Carboxylates lie close to aromatic and aliphatic side chains at this site on a SiaC family regulatory phosphoprotein domain-containing protein from Bacteroidota. The chemical problem for a nanobody was to cover the nonpolar surface while accommodating charged neighbours that are costly to strip of water.

The target sequence was: MDVINIQGTDDTPSVILDKASGKFEISGRSLPEDVNMFYEPILDWIDLYSEDPNDRTEFSFKLEYFNTASSKIILDILLKLEEIMEKGKEVVIKWHYHEDEEDMLEAGEEYADIVEIPFDYVLYND

The starting nanobody was: EVQLQASGGGFVQPGGSLRLSCAASGADLSSYNAGWFRQAPGKEREFVSAITGGSSNRHYYADSVKGRFTISRDNSKNTVYLQMNSLRAEDTATYYCAWEEGRRPVGGTEYWGQGTQVTVSS

Here is the predicted structure of the unmutated complex.
Amino acid sequence: MDVINIQGTDDTPSVILDKASGKFEISGRSLPEDVNMFYEPILDWIDLYSEDPNDRTEFSFKLEYFNTASSKIILDILLKLEEIMEKGKEVVIKWHYHEDEEDMLEAGEEYADIVEIPFDYVLYND
Amino acid sequence: EVQLQASGGGFVQPGGSLRLSCAASGADLSSYNAGWFRQAPGKEREFVSAITGGSSNRHYYADSVKGRFTISRDNSKNTVYLQMNSLRAEDTATYYCAWEEGRRPVGGTEYWGQGTQVTVSS
């Protein structure tokens, strides 16, 4: 599979999707003007990956900030990853949050209530 | 019916200052995130600054404005502000404010203002 390696900007996240290395990460800020245009190749990549996934997928979200349109796409990503578990493969979401940002932790908990994927909440400082 | 009114734009020389305001009416948006975006003619809209709502109180800035612009909010007036100092020609744009319910998996809402023009020219 081709590797996705998108460099982030002030309003679009960095994205690394690499099956061979097992690195799956969306980080930075997600405020794209056209959220569907930005995320379409990412969603297509995950669809292809789900046809022959790794035995274990650790998918990381390390978002400083994301808008309402992005929050809906994040749910779409999570639902696609949940399909991998239906094939008997392991999926874990690494949901990163900053120690003084309870709203980000709460957002992760809301997603975890909707999907059946286990979440691992990862505290970070910088 | 929520309405946003952005104001405070104008003409200013390089090095000058302006203060933008964006007042929301029709609902209490204190839990919403608020932000500023800008668009110069022929360019895509770009992020300028954002401030989170609710119990979170984080401020975000585009690299190009960090140290020169300051975002703040006054929830009693349902208003977000952008203090713009040390203005440069490249800051010339229409500035739009937005309020959004962000970080909701389902049912999030966003509101946009009609914009205010900022022109930096000698």

Residues are numbered sequentially along each chain, not by an antibody scheme, and all changes were made in the binder. The structures were computed, and every verdict on binding came from those modelled interfaces rather than from measurement.

The first variant combined S56N in CDR2 with R103W in CDR3. Neither old residue had assignable contacts, since the starting nanobody could not be placed reliably on the target. Predicted affinity rose, and the variant became the running best. Trp103 lay against the target's Tyr65, Phe66, Asp103 and Met104 and hydrogen-bonded to the Phe66 backbone, while Asn56 bonded to the backbone of target Asp100. An indole plausibly suits this patch by offering both a broad nonpolar face and a donor, though neither change was tested alone.

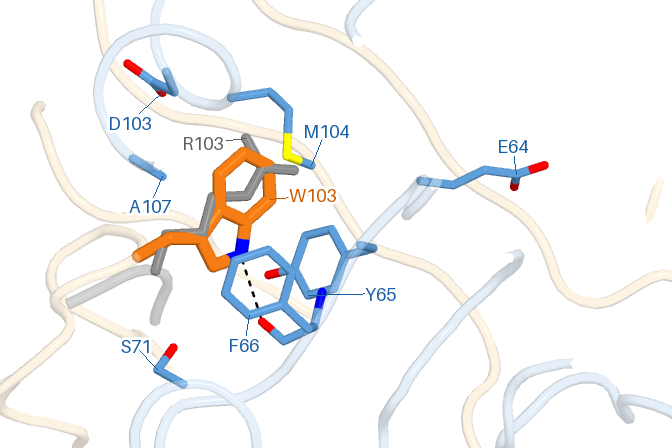
R103W is shown with the old side chain in gray, the new one in orange and target residues, including Tyr65, Phe66 and Met104, in blue. Each close-up shows one of several predicted models, with close polar atoms joined by dashes; only those that persist from model to model count as bonds in the text.

N33D/R58H/E110D touched all three CDRs. Asn33 had rested on target Tyr65, Arg58 had contacted target His98 and formed a salt bridge with target Glu101, and the binder's Glu110 had grazed target Thr68. Predicted binding was far weaker, and no dependable pose emerged. Adding an acid while removing a salt bridge may have been costly on this acidic surface.

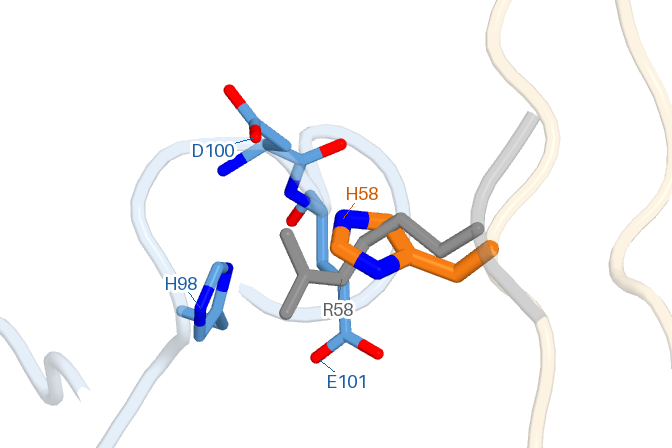
R58H is shown beside target His98, Asp100 and Glu101.

R58T/T109I/E110A replaced the same arginine and glutamate, along with CDR3's Thr109, which had no persistent contact. Predicted affinity rose sharply, and all three changes were carried forward. Thr58 hydrogen-bonded to target Glu101, while Ile109 and Ala110 only brushed target Thr68. The salt bridge was therefore dispensable. A compact hydroxyl and one fewer carboxylate may both have helped, but their shares could not be separated.

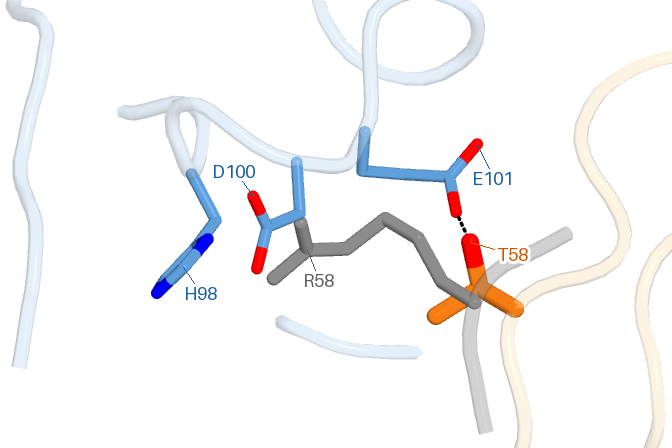
R58T is shown with target His98, Asp100 and Glu101.

P105T altered a CDR3 proline that nestled against the target's helical Glu110, Tyr111 and Ile114. Predicted affinity fell. Thr105 made only marginal contact with target Ser71, and gains elsewhere, including a salt bridge from binder Arg104 to target Asp103, did not compensate. The proline ring probably supplied both nonpolar packing and a restraint on the loop.

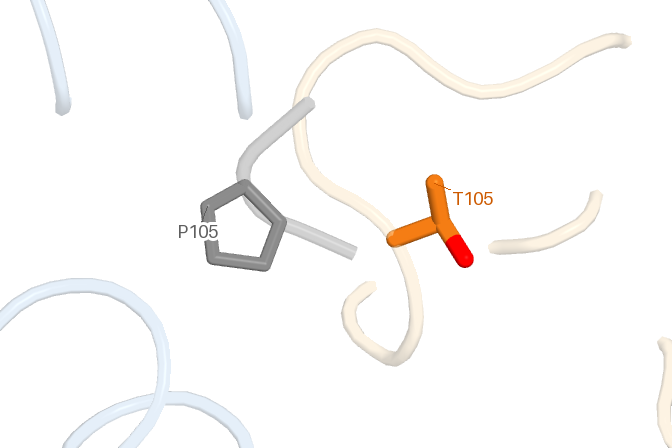
P105T is shown with the old binder laid onto the new pose and no target residue near enough to be drawn.

T58I exchanged the hydroxyl-bearing residue bonded to target Glu101 for a hydrocarbon one. The result was weaker predicted binding. Ile58 leaned on target Asp100 but could not replace the hydrogen bond. Because both side chains are β-branched, the comparison pointed to the hydroxyl as the useful feature.

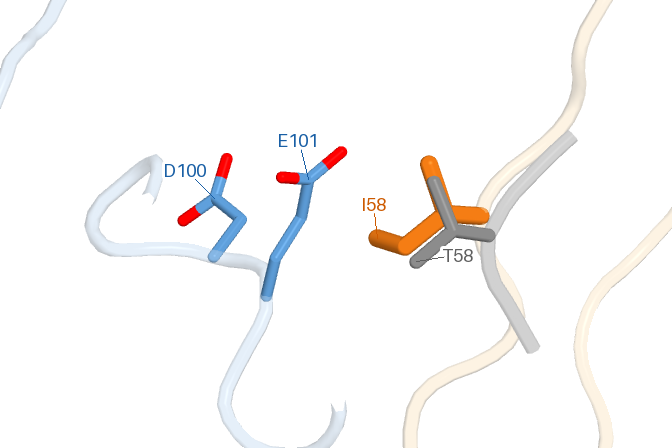
T58I is shown near target Asp100 and Glu101.

In T52I/R104S, the residues replaced were CDR2's Thr52, which lay against target Tyr65, and CDR3's Arg104, which paired with target Glu110. Predicted affinity fell steeply. Ile52 now met target Asp103, Ser104 scarcely reached target Ser71 and Glu110, and both Thr58 and Trp103 lost hold of target Glu101. Either the missing salt bridge or the hydrocarbon placed among acids could have been responsible.

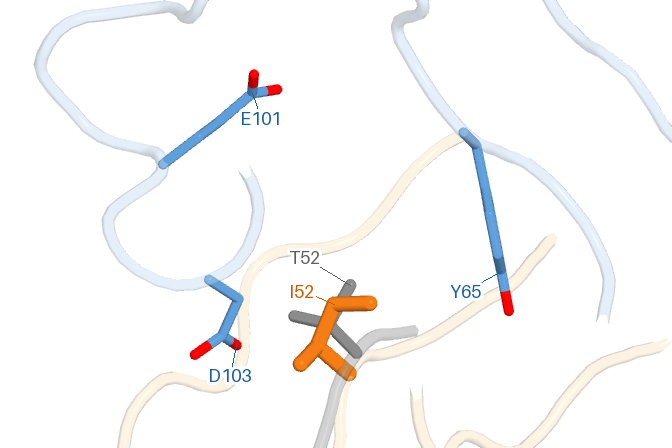
T52I is shown with target Tyr65, Glu101 and Asp103.

N33D was then made alone, turning the CDR1 amide on target Tyr65 into a carboxylate. Predicted binding became much weaker. Asp33 kept the packing and even added a hydrogen bond to Tyr65, although Trp103 lost contact with target Glu101. The contacts did not readily explain so large a loss; partly burying a negative charge near an acidic surface was a plausible cause.

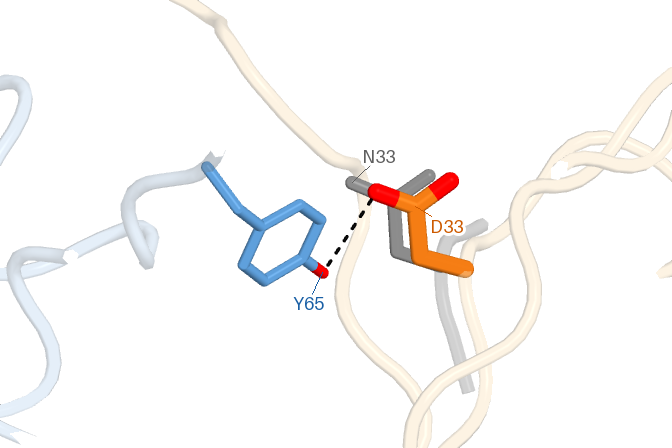
N33D is shown against target Tyr65.

G53T/W103Y/P105L changed a CDR2 glycine at the edge of target Asp103, the tryptophan on the patch around target Tyr65 and Phe66, and the proline against target Tyr111 and Ile114. Predicted affinity dropped a long way, and the binder could no longer be placed with confidence. Two packing residues and a flexible backbone position had changed together, so none could be singled out.

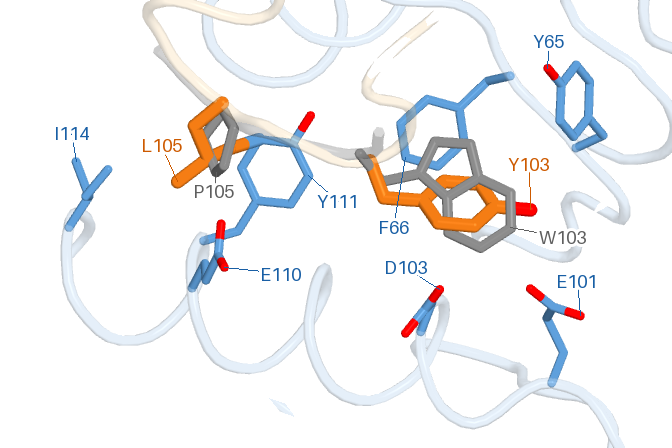
W103Y and P105L are shown among target Tyr65, Phe66, Glu110, Tyr111 and Ile114.

T52S removed just a methyl group from the threonine resting on target Tyr65. Predicted binding was stronger, and this variant became the running best. Ser52 hydrogen-bonded to target Glu101, and Asn56 and Thr58 both gained bonds to the backbone of target Asp100, while the binder's Glu100 lost one to the backbone of target Thr68. The smaller side chain probably let CDR2 settle against the acidic loop.

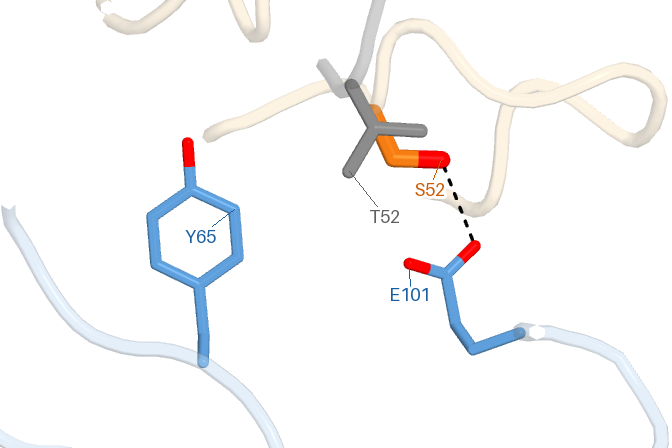
T52S is shown with target Tyr65 and Glu101.

A50N put an amide in place of the CDR2 methyl group that touched target Tyr65. Far weaker predicted binding followed, with no reliable pose. The space beside the aromatic ring was probably too tight, or too nonpolar, for asparagine.

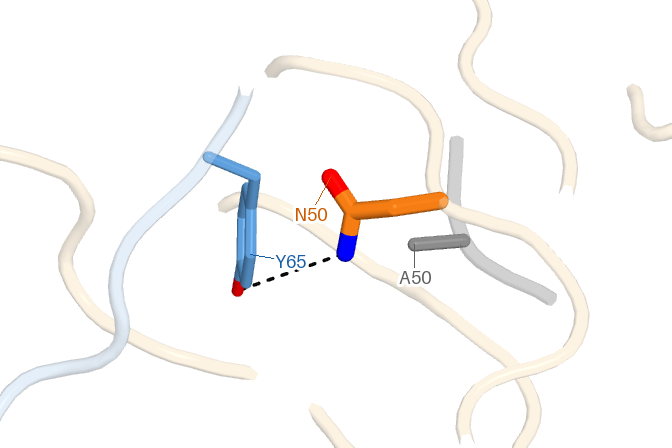
A50N is shown next to target Tyr65.

E101S/G108A/I109M altered three CDR3 residues that each skimmed target Thr68. Predicted affinity was essentially unchanged, and the running best was retained. Ala108 packed against Thr68, Met109 remained peripheral, and Ser101 had no lasting contact. This rim of the interface appeared tolerant, although opposing effects could have cancelled.

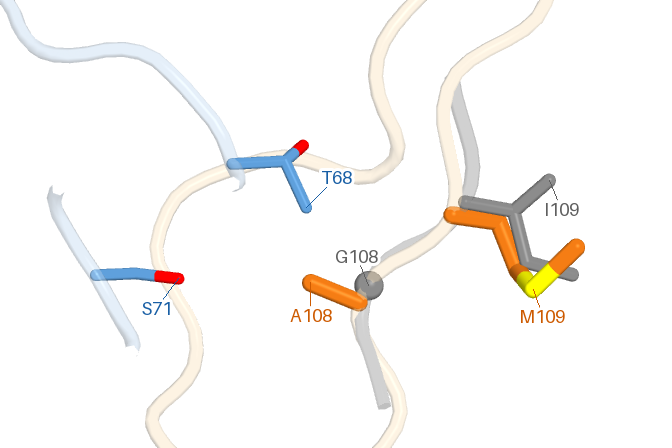
G108A and I109M are shown near target Thr68 and Ser71.

G54M/E101F/R104K involved CDR2's Gly54, marginal to target Asp103, and the binder's Glu101, marginal to target Thr68. It also replaced Arg104, which bonded through its backbone to target Ser71 and formed the salt bridge with target Glu110. Predicted affinity fell heavily, and no trustworthy pose remained. Lysine preserved the charge, but its different geometry or the bulk added at the other two positions may have spoiled the fit.

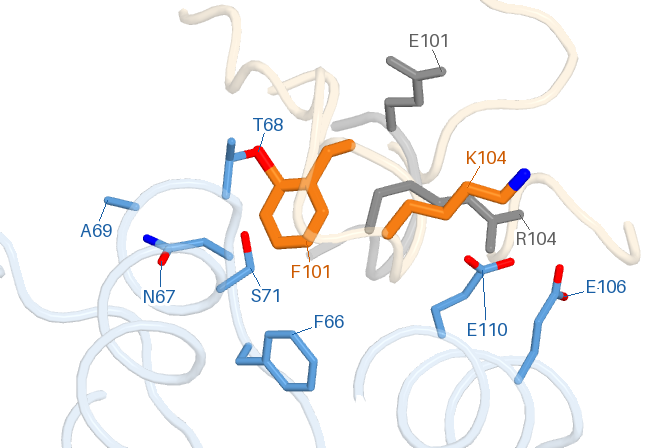
R104K and E101F are shown with target residues including Thr68, Ser71 and Glu110.

N33D/A110S again replaced the asparagine on target Tyr65, this time with the alanine bordering target Thr68. Predicted binding was much weaker, and the pose became uncertain. N33D alone had already produced a large loss, so little could be learned about the serine.

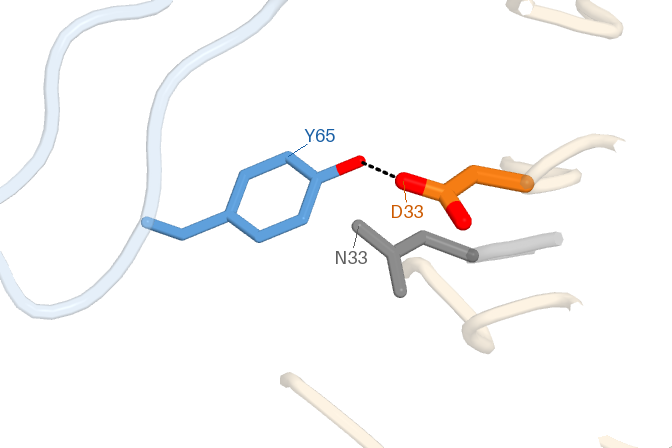
N33D is shown beside target Tyr65.

E100R reversed the charge of the CDR3 glutamate lying against target Asn67. There was a large fall in predicted affinity, and the model gave no secure placement. Positive charge was evidently no general remedy for an acidic target. Arginine may have been too long here, or the glutamate may have helped organize CDR3.

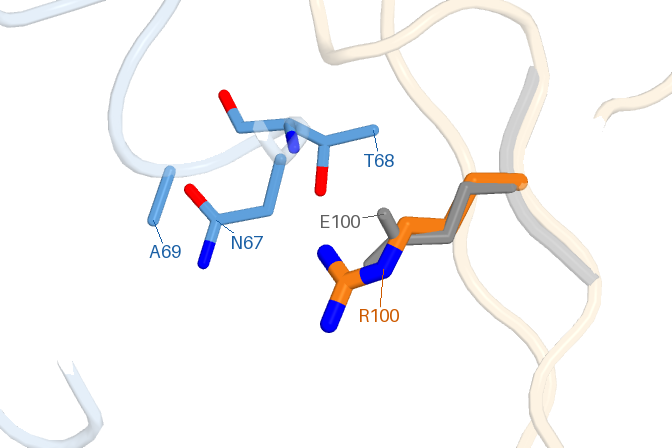
E100R is shown with the variant laid onto the earlier design's pose, near target Asn67, Thr68 and Ala69.

T58H/V106L replaced the threonine bonded to target Glu101 and the Asp100 backbone, along with a CDR3 valine that glanced off target Leu75 and Ile114. Predicted binding proved far weaker. His58 touched both acids without hydrogen-bonding, Ser52 and Trp103 lost their contacts with target Glu101, and Leu106 stayed peripheral. New bonds elsewhere did not offset this. The imidazole probably disrupted the hydroxyl network, though a contribution from leucine could not be excluded.

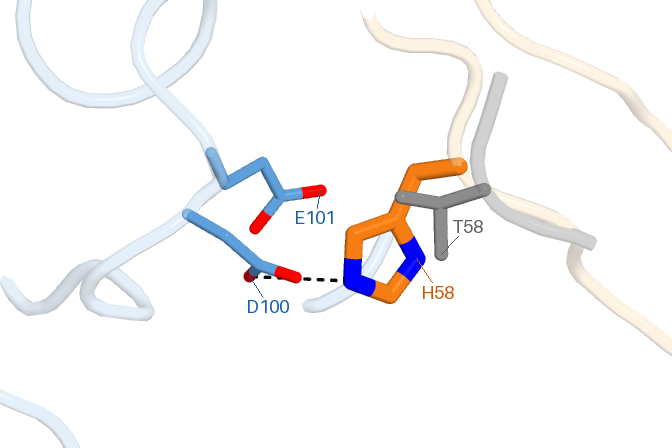
T58H is shown with target Asp100 and Glu101.

The best design overall carried T52S/S56N/R58T/R103W/T109I/E110A. Its modelled interface was confident, and its predicted binding was far stronger than that of the start.

Its sequence was: EVQLQASGGGFVQPGGSLRLSCAASGADLSSYNAGWFRQAPGKEREFVSAISGGSNNTHYYADSVKGRFTISRDNSKNTVYLQMNSLRAEDTATYYCAWEEGWRPVGGIAYWGQGTQVTVSS

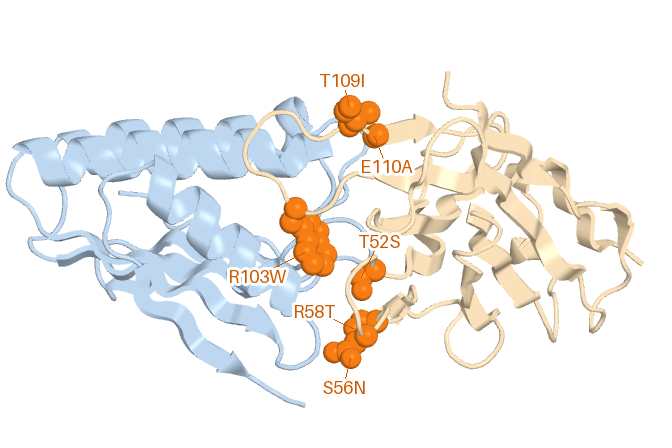
The whole final complex is shown with the target in pale blue, the binder in pale orange and side chains that differ from the start as orange spheres.

The predictions favored a binder built around target Tyr65 and the neighbouring acidic loop. Trp103 covered the Tyr65, Phe66 and Met104 patch, with small Ala50 and neutral Asn33 also against Tyr65. Target Asp100 and Glu101 were best served by compact, uncharged hydrogen-bond donors, namely Ser52, Asn56 and Thr58. On the helical side, Pro105 packed against target Tyr111 and Ile114, and Arg104 paired with target Glu110. The framework added contacts whose importance went untested, notably Tyr60 with target Glu64, Tyr65 and Glu101, and Phe47 with target Arg29 and Leu31.

Single changes argued against an acid at binder position 33, an amide at 50, isoleucine at 58, arginine at 100 and threonine in place of Pro105. Combined changes suggested, less firmly, avoiding bulk at 52 to 54 and histidine at 58, and leaving Trp103 and Arg104 intact. Positions 101, 108 and 109 seemed to allow modest variation. Overall, the predictions favored closely fitted nonpolar packing beside small polar side chains that satisfied the target's acids.